Side-chain swaps in a nanobody against the acyl carrier protein AcpXL

The target is the acyl carrier protein AcpXL from Pseudomonadota: MTEEDIRAVFINELVKIAPDLDAQDIGEDERLQDDLGLDSMDILNLVAALHKAFGVSIPEPDYPKIATTRLAVSYLQEMQA

The starting binder is a nanobody, numbered sequentially along its chain: QVQLQESGGGLVQPGGSLTLSCAASGYDPDINSDGWFRQAPGKENEGVAAIIIVTGSTTYADSVKGRFTISRDNAKDTVYLRMNSLKPEDTAIYYCASSYIVKFIPPLFAYWGQGTQVTVSS

A model of the two together, with the target as the first chain:
Amino acid sequence: MTEEDIRAVFINELVKIAPDLDAQDIGEDERLQDDLGLDSMDILNLVAALHKAFGVSIPEPDYPKIATTRLAVSYLQEMQA
Amino acid sequence: QVQLQESGGGLVQPGGSLTLSCAASGYDPDINSDGWFRQAPGKENEGVAAIIIVTGSTTYADSVKGRFTISRDNAKDTVYLRMNSLKPEDTAIYYCASSYIVKFIPPLFAYWGQGTQVTVSS
Repeated sequence: MTEEDIRAVFINELVKIAPDLDAQDIGEDERLQDDLGLDSMDILNLVAALHKAFGVSIPEPDYPKIATTRLAVSYLQEMQA
Repeated sequence: QVQLQESGGGLVQPGGSLTLSCAASGYDPDINSDGWFRQAPGKENEGVAAIIIVTGSTTYADSVKGRFTISRDNAKDTVYLRMNSLKPEDTAIYYCASSYIVKFIPPLFAYWGQGTQVTVSS
């Protein structure tokens, strides 16, 4: 699975959680909470969605490692190995 | 409940072409990939091709690269396998399958069709 595939699936799950976001307007370095406005319930729902789509469990201490799209893609790519 | 139904199998001569279809009913929007698998008599189930629904990105077994093409009509929830330059070793029951996970590993596929026979013989 390529990095671009991981990014596209991640952004698809993110837009499902936050439907006001436009997938084309999400910058790689925009912070999910501070810049995109996700609250802590949104983060929990996203983590559950990522577990379903990637088979990756993301424990709460690792939430800072998925704080932007760039970070989340790197995290998912590493954890799928 | 997702239900998958294959069609398009049959008898074809070596070098021939065949297109398989797999229609999904009750489709789950959390499904992220579809795939084609095959099982020849006395052999283990083998992955043939897969497609990631949101990207259209495809993966093929080495034995079918350049001859088979997977595609998906997302509006109809139907996946296709175009098989060209068919060989006797392509003879198998072909199954479509769907997965929540974007990995191409048979045990991780949640839903399976009943299969369609493809026979390549002179």

Every structure and every effect on binding described here comes from computation, not from experiment.

The first variant, Ile52→Leu in the binder's CDR2, is predicted to bind more tightly than the starting design. Isoleucine rests against the target's Met1 and Asp5, whereas leucine reaches Asp5 and Val9. Nearby, the binder's Thr55 settles against Asp5 and its Val102 against Val9, while its Val54 lets go of Val9. Moving the branch one carbon farther from the backbone seems to improve the fit against this target helix. The variant becomes the incumbent, the best design so far and the basis for further swaps.

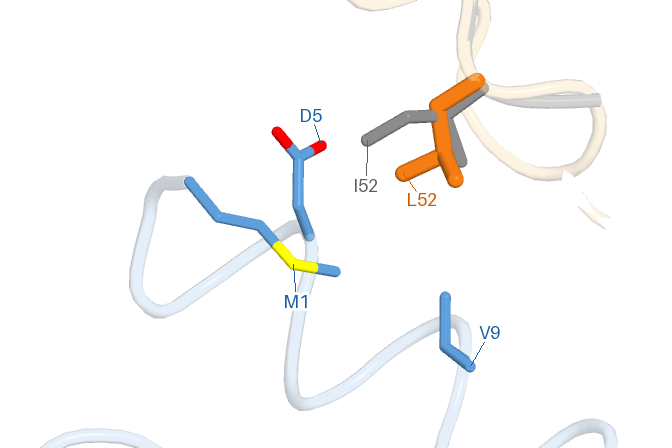
Ile52→Leu beside the target's Met1, Asp5 and Val9, with the old side chain in gray, the new one in orange and target residues in blue. Each close-up shows one of several predicted models, with close polar atoms joined by dashes; the text counts only contacts that most of the models share.

With Leu52→Asn at the same position, the binder is predicted to bind far more weakly. Leucine's contacts with the target's Asp5 and Val9 give way to a complex that cannot be placed with confidence. Asparagine resembles leucine in size and branching, so the likely fault is its polar amide, a poor partner for the methyl groups of Val9. Leucine stays.

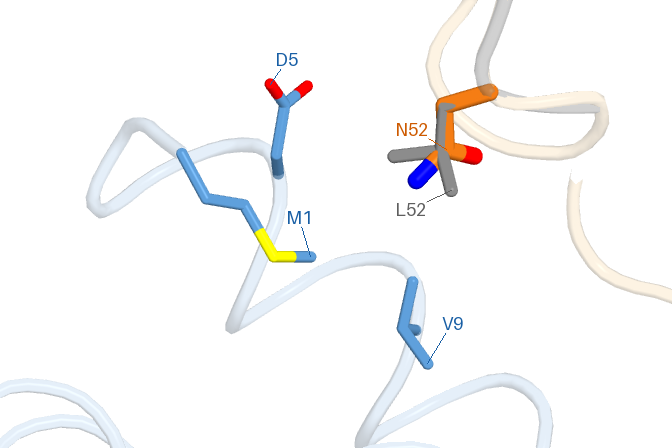
Leu52→Asn, superposed on the earlier design's pose, with the target's Met1, Asp5 and Val9.

The swap Val54→Ile, also in CDR2, leaves predicted binding essentially unchanged. Valine lies against the target's Ala8 and Asn12, and isoleucine against Val9 and Asn12, while the binder's Asp30 gains contact with the target's Lys52. The extra carbon appears merely to trade one small hydrophobic neighbor for another. The incumbent keeps valine.

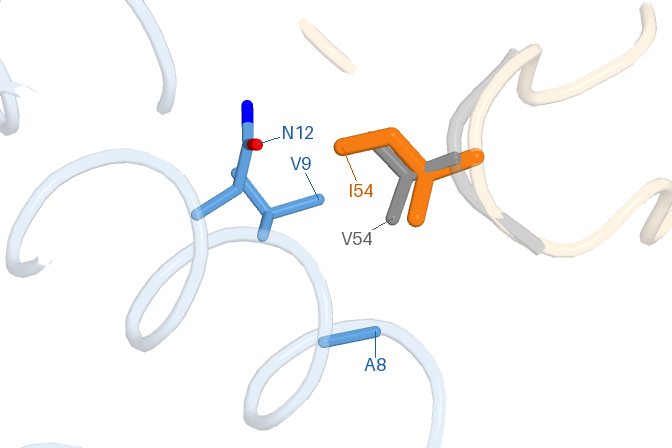
Val54→Ile with the target's Ala8, Val9 and Asn12.

The next variant combines Leu52→Phe and Val54→Met in CDR2 with Val102→Leu in CDR3, and is predicted to destabilize the complex greatly. No reliable binding arrangement emerges. In the incumbent, these residues cover the target's Met1, Asp5, Ala8, Val9, Asn12 and Phe54, and Val102 also makes a backbone-to-backbone hydrogen bond with the target's Ala53. All three replacements are larger, so crowding is plausible, but no single swap can be blamed. None is retained.

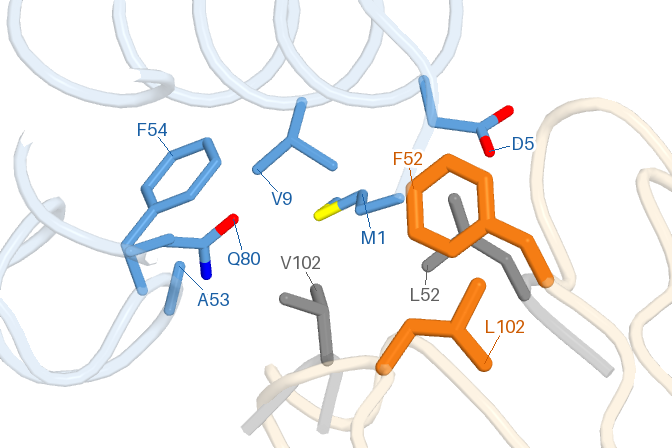
Val102→Leu and Leu52→Phe with the target's Met1, Asp5, Val9, Ala53, Phe54 and Gln80.

Much weaker binding is predicted for Leu52→Tyr on its own. Where leucine fits against the target's Asp5 and Val9, tyrosine leaves the binder's placement uncertain. A broad, rigid ring with a polar tip probably cannot occupy the same space. Together with the asparagine result, this suggests that the position needs both aliphatic character and moderate size. The incumbent stands.

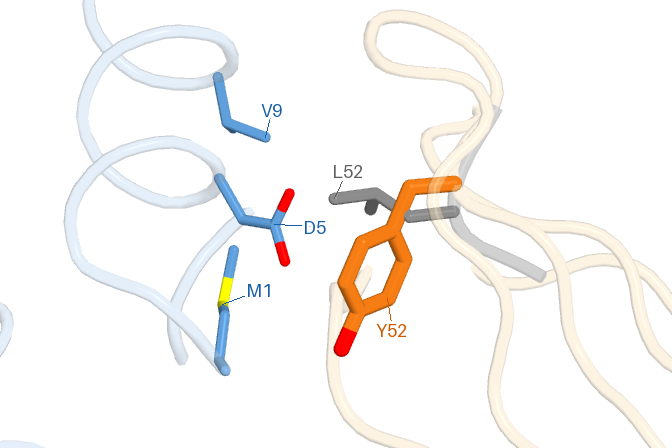
Leu52→Tyr with the target's Met1, Asp5 and Val9.

In CDR3, Ile101→Ser is predicted to stabilize the complex by a large margin. Isoleucine only grazes the target's Lys52, Ala53 and Gly55, whereas serine forms a hydrogen bond to the backbone of Ala53. A further hydrogen bond appears between the binder's Asn32 and the target's Glu13. Backbone carbonyls near the end of a helix often lack partners, and a small hydroxyl plausibly serves this spot better than loosely seated hydrocarbon. This variant is the new incumbent.

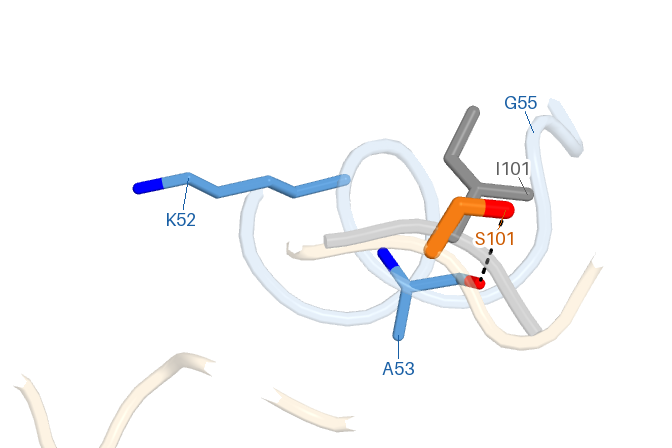
Ile101→Ser with the target's Lys52, Ala53 and Gly55.

A variant carrying Pro29→Asp in CDR1, with Ile105→Glu and Ala110→Lys in CDR3, is predicted to bind more tightly. Position 29 keeps its backbone hydrogen bond to the target's Lys16, neither CDR3 position touches the target steadily before or after, and the bond from the binder's Asn32 to Glu13 disappears. The contacts therefore do not explain the gain. An acid near Lys16 might help electrostatically, but that swap is not tested alone. All three pass into the incumbent.

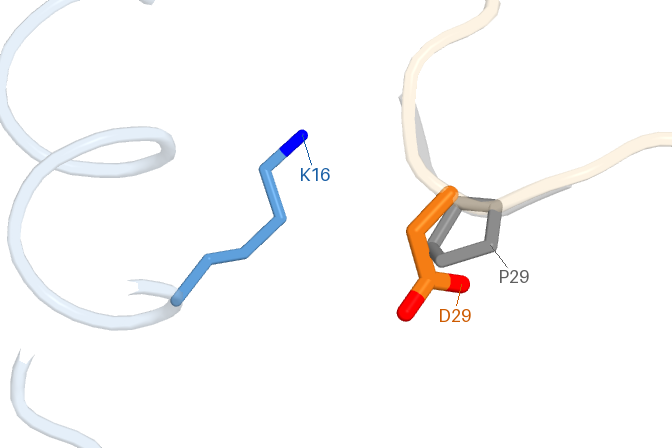
Pro29→Asp with the target's Lys16.

Ser57→Asp, in CDR2, is predicted to destabilize the complex severely. Serine donates a hydrogen bond to the target's Asp5, whereas aspartate puts a second negative charge beside it. Replacing a donor with a repelling carboxylate is the likely cause. The binder's Val102 also loses contact with the target's Ala53, and the return of the bond between Asn32 and the target's Glu13 does not compensate. Serine remains.

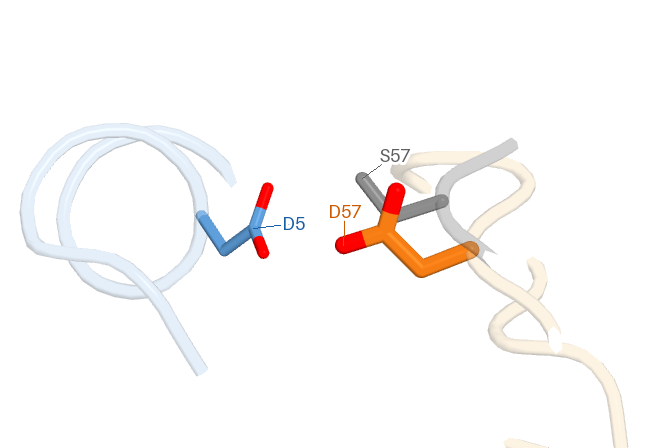
Ser57→Asp with the target's Asp5.

The CDR1 variant Asn32→Asp is predicted to bind far more weakly. In the incumbent, asparagine only brushes the target's Val9, Glu13 and Ala53. Aspartate has nearly the same shape but brings its charge close to that of Glu13, and the binder's Val102 again slips off Ala53. A position that makes little contact can apparently still do much harm through repulsion. The swap is dropped.

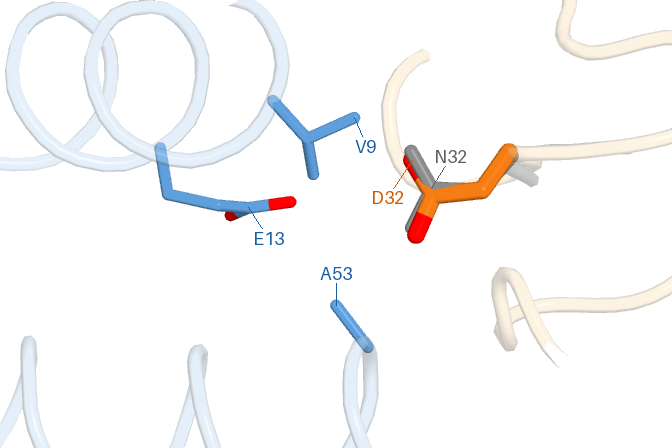
Asn32→Asp with the target's Val9, Glu13 and Ala53.

For Ser101→Phe in CDR3, the prediction is weaker binding. In the model of the present incumbent, serine makes only light contact with the target's Lys52 and Ala53, so its earlier hydrogen bond is not a constant feature. Phenylalanine leans on the target's Gly55, while the neighboring Val102 loses its close fit against Ala53. The ring may hold the loop slightly away from the target, and it has no hydroxyl to offer the backbone. The incumbent keeps serine.

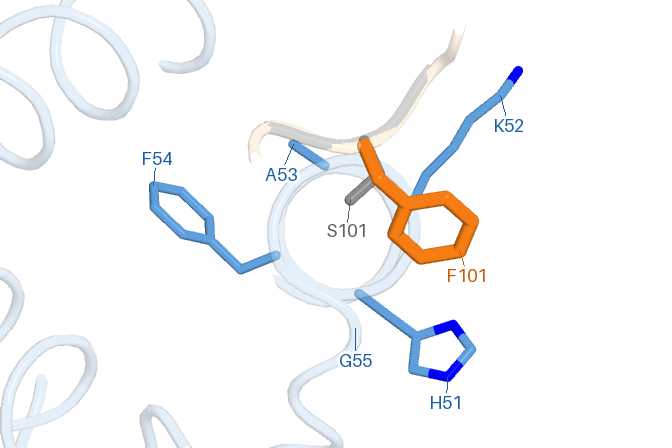
Ser101→Phe with the target's His51, Lys52, Ala53, Phe54 and Gly55.

One residue earlier, Tyr100→Gln is predicted to destabilize the complex. Both side chains lie against the target's Lys52, but an aromatic face probably suits lysine's long carbon chain and charged tip better than a flexible amide does. CDR1 also changes: Asp30 loses its salt bridge with the target's Lys16, although it escapes the like charge of Glu13, and Asn32 bonds to Glu13. The loss may thus be partly indirect. Tyrosine is kept.

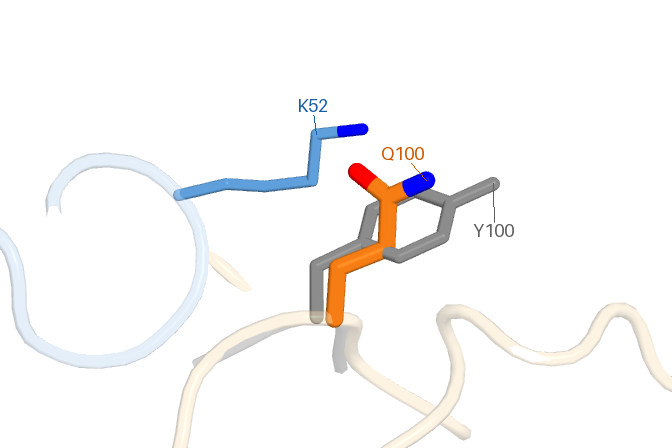
Tyr100→Gln with the target's Lys52.

Together, the CDR3 swaps Pro106→Arg and Phe109→Tyr are predicted to stabilize the complex. Neither position has a lasting contact with the target in either design, so the contacts offer no explanation. A change in loop shape or a long-range attraction between arginine and this acidic target is conceivable, but the two swaps cannot be separated. Both join the incumbent.

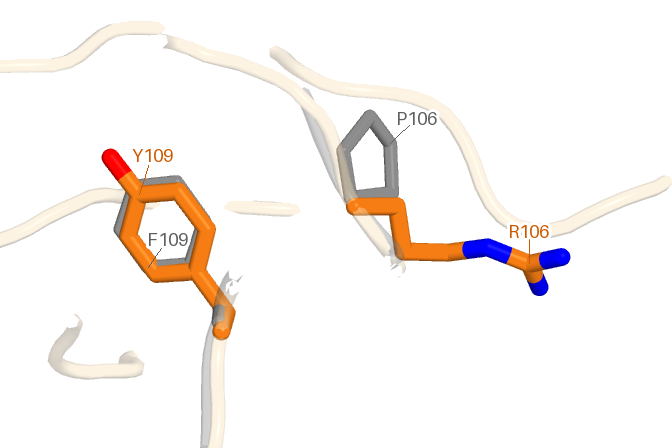
Pro106→Arg and Phe109→Tyr, with no target residue near enough to be drawn.

Combining Val54→Ile and Ser57→Arg in CDR2 with Lys103→Gln in CDR3 gives a variant that is predicted to bind more weakly. Isoleucine adds the target's Val9 to valine's contacts with Ala8 and Asn12. Arginine replaces serine's hydrogen bond to the target's Asp5 with a salt bridge and close contact, and also bonds to Thr2. Position 103 skims the target's Phe54 and Gln80 either way.

These richer contacts do not account for the decline. Val54→Ile alone made little difference in an earlier design, which casts some suspicion on the other two swaps without deciding between them. Immobilizing and desolvating a long arginine may cost more than its bonds repay. The incumbent is unchanged.

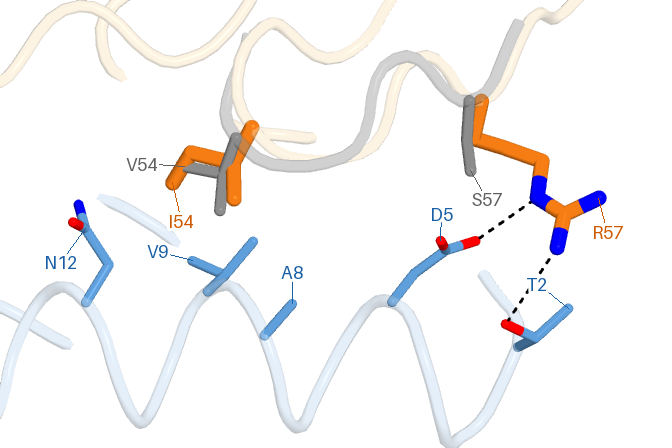
Val54→Ile and Ser57→Arg with the target's Thr2, Asp5, Ala8, Val9 and Asn12.

A large loss of stability is predicted when Asp29→Met, Ser57→Asp and Val102→Ile are made together, one in each CDR. The binder no longer finds a dependable position. In the incumbent, these residues bond to the target's Lys16, Asp5 and Ala53 respectively, and Val102 also nestles among Met1, Val9, Ala53 and Phe54. Ser57→Asp was highly damaging by itself and may explain much of the result, leaving the other two swaps unjudged. All are discarded.

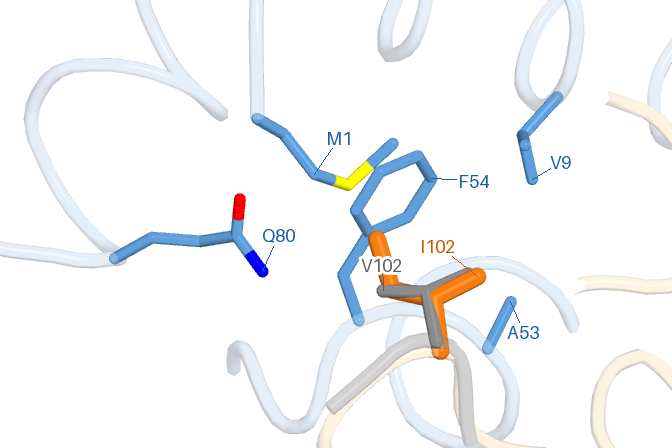
Val102→Ile with the target's Met1, Val9, Ala53, Phe54 and Gln80.

Back in CDR2, Val54→Ser is predicted to bind much more weakly. Valine sits against the target's Ala8 and Asn12, whereas serine just skims Val9. In CDR1, Asp29 gains contact with the target's Lys16 and Asp30 loses its close packing with Lys52. Since isoleucine is tolerated here, the position seems to need enough nonpolar bulk to cover the helix surface. Valine stays.

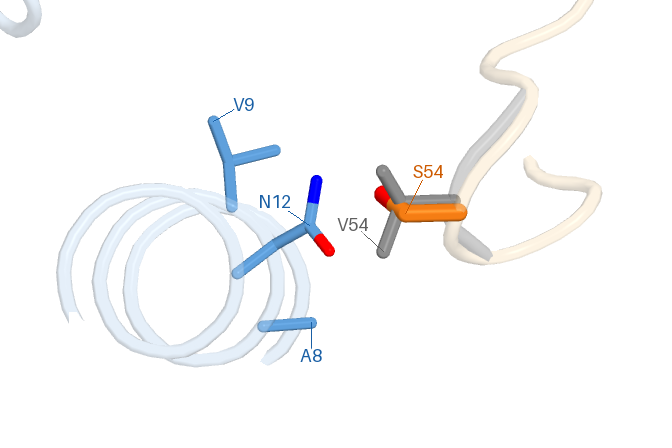
Val54→Ser with the target's Ala8, Val9 and Asn12.

The swap Ser101→Leu in CDR3 is predicted to destabilize the complex. In this incumbent, serine is again hydrogen-bonded to the backbone of the target's Ala53. Leucine exchanges that bond for nonpolar contact with Ala53 and Phe54, and the binder's Val102 loses its packing against Ala53. Isoleucine, phenylalanine and leucine all fare worse than serine here, suggesting that small size, a hydroxyl or both matter more than added hydrophobic surface. Serine is retained.

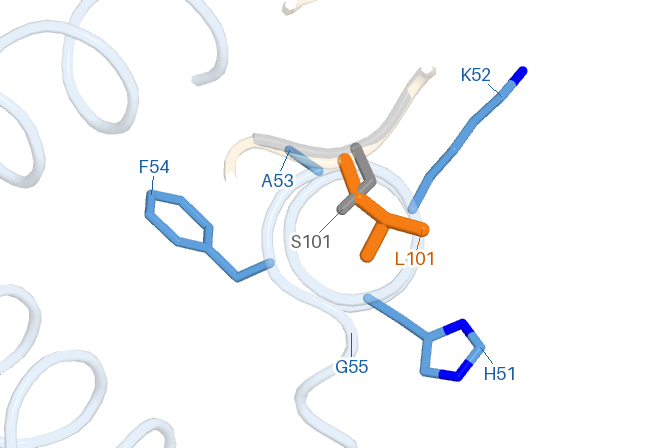
Ser101→Leu with the target's His51, Lys52, Ala53, Phe54 and Gly55.

The best design overall carries Pro29→Asp, Ile52→Leu, Ile101→Ser, Ile105→Glu, Pro106→Arg, Phe109→Tyr and Ala110→Lys. It has a confidently modelled interface and is predicted to bind far more tightly than the starting nanobody.

Its sequence is: QVQLQESGGGLVQPGGSLTLSCAASGYDDDINSDGWFRQAPGKENEGVAAILIVTGSTTYADSVKGRFTISRDNAKDTVYLRMNSLKPEDTAIYYCASSYSVKFERPLYKYWGQGTQVTVSS

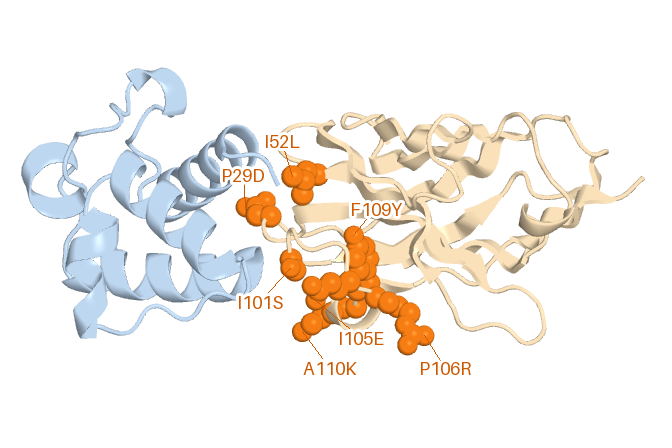
The whole final complex, with the target in pale blue, the binder in pale orange and side chains that differ from the start as orange spheres.

Against AcpXL, the predictions favor compact aliphatic side chains along the target helix running from Asp5 to Asn12: leucine at binder position 52, and valine or isoleucine at 54. Val102 links the target's Met1 and Val9 to its Ala53 and Phe54, although its replacements were tested only in combinations. Small hydroxyl side chains suit the polar sites, with Thr55 and Ser57 bonding to the target's Asp5 and Ser101 to the backbone of Ala53. The target's Lys52 is best met by an aromatic ring at position 100. The binder's Asp30 forms salt bridges with that lysine and with Lys16, which also bonds to the backbone at position 29.

The predictions disfavor acids at binder positions 57 and 32, which face the target's Asp5 and Glu13. They also argue against asparagine or tyrosine at 52, serine at 54 and bulky hydrophobic residues at 101. Across these variants, matching size and polarity to each site appears to count for more than adding contacts.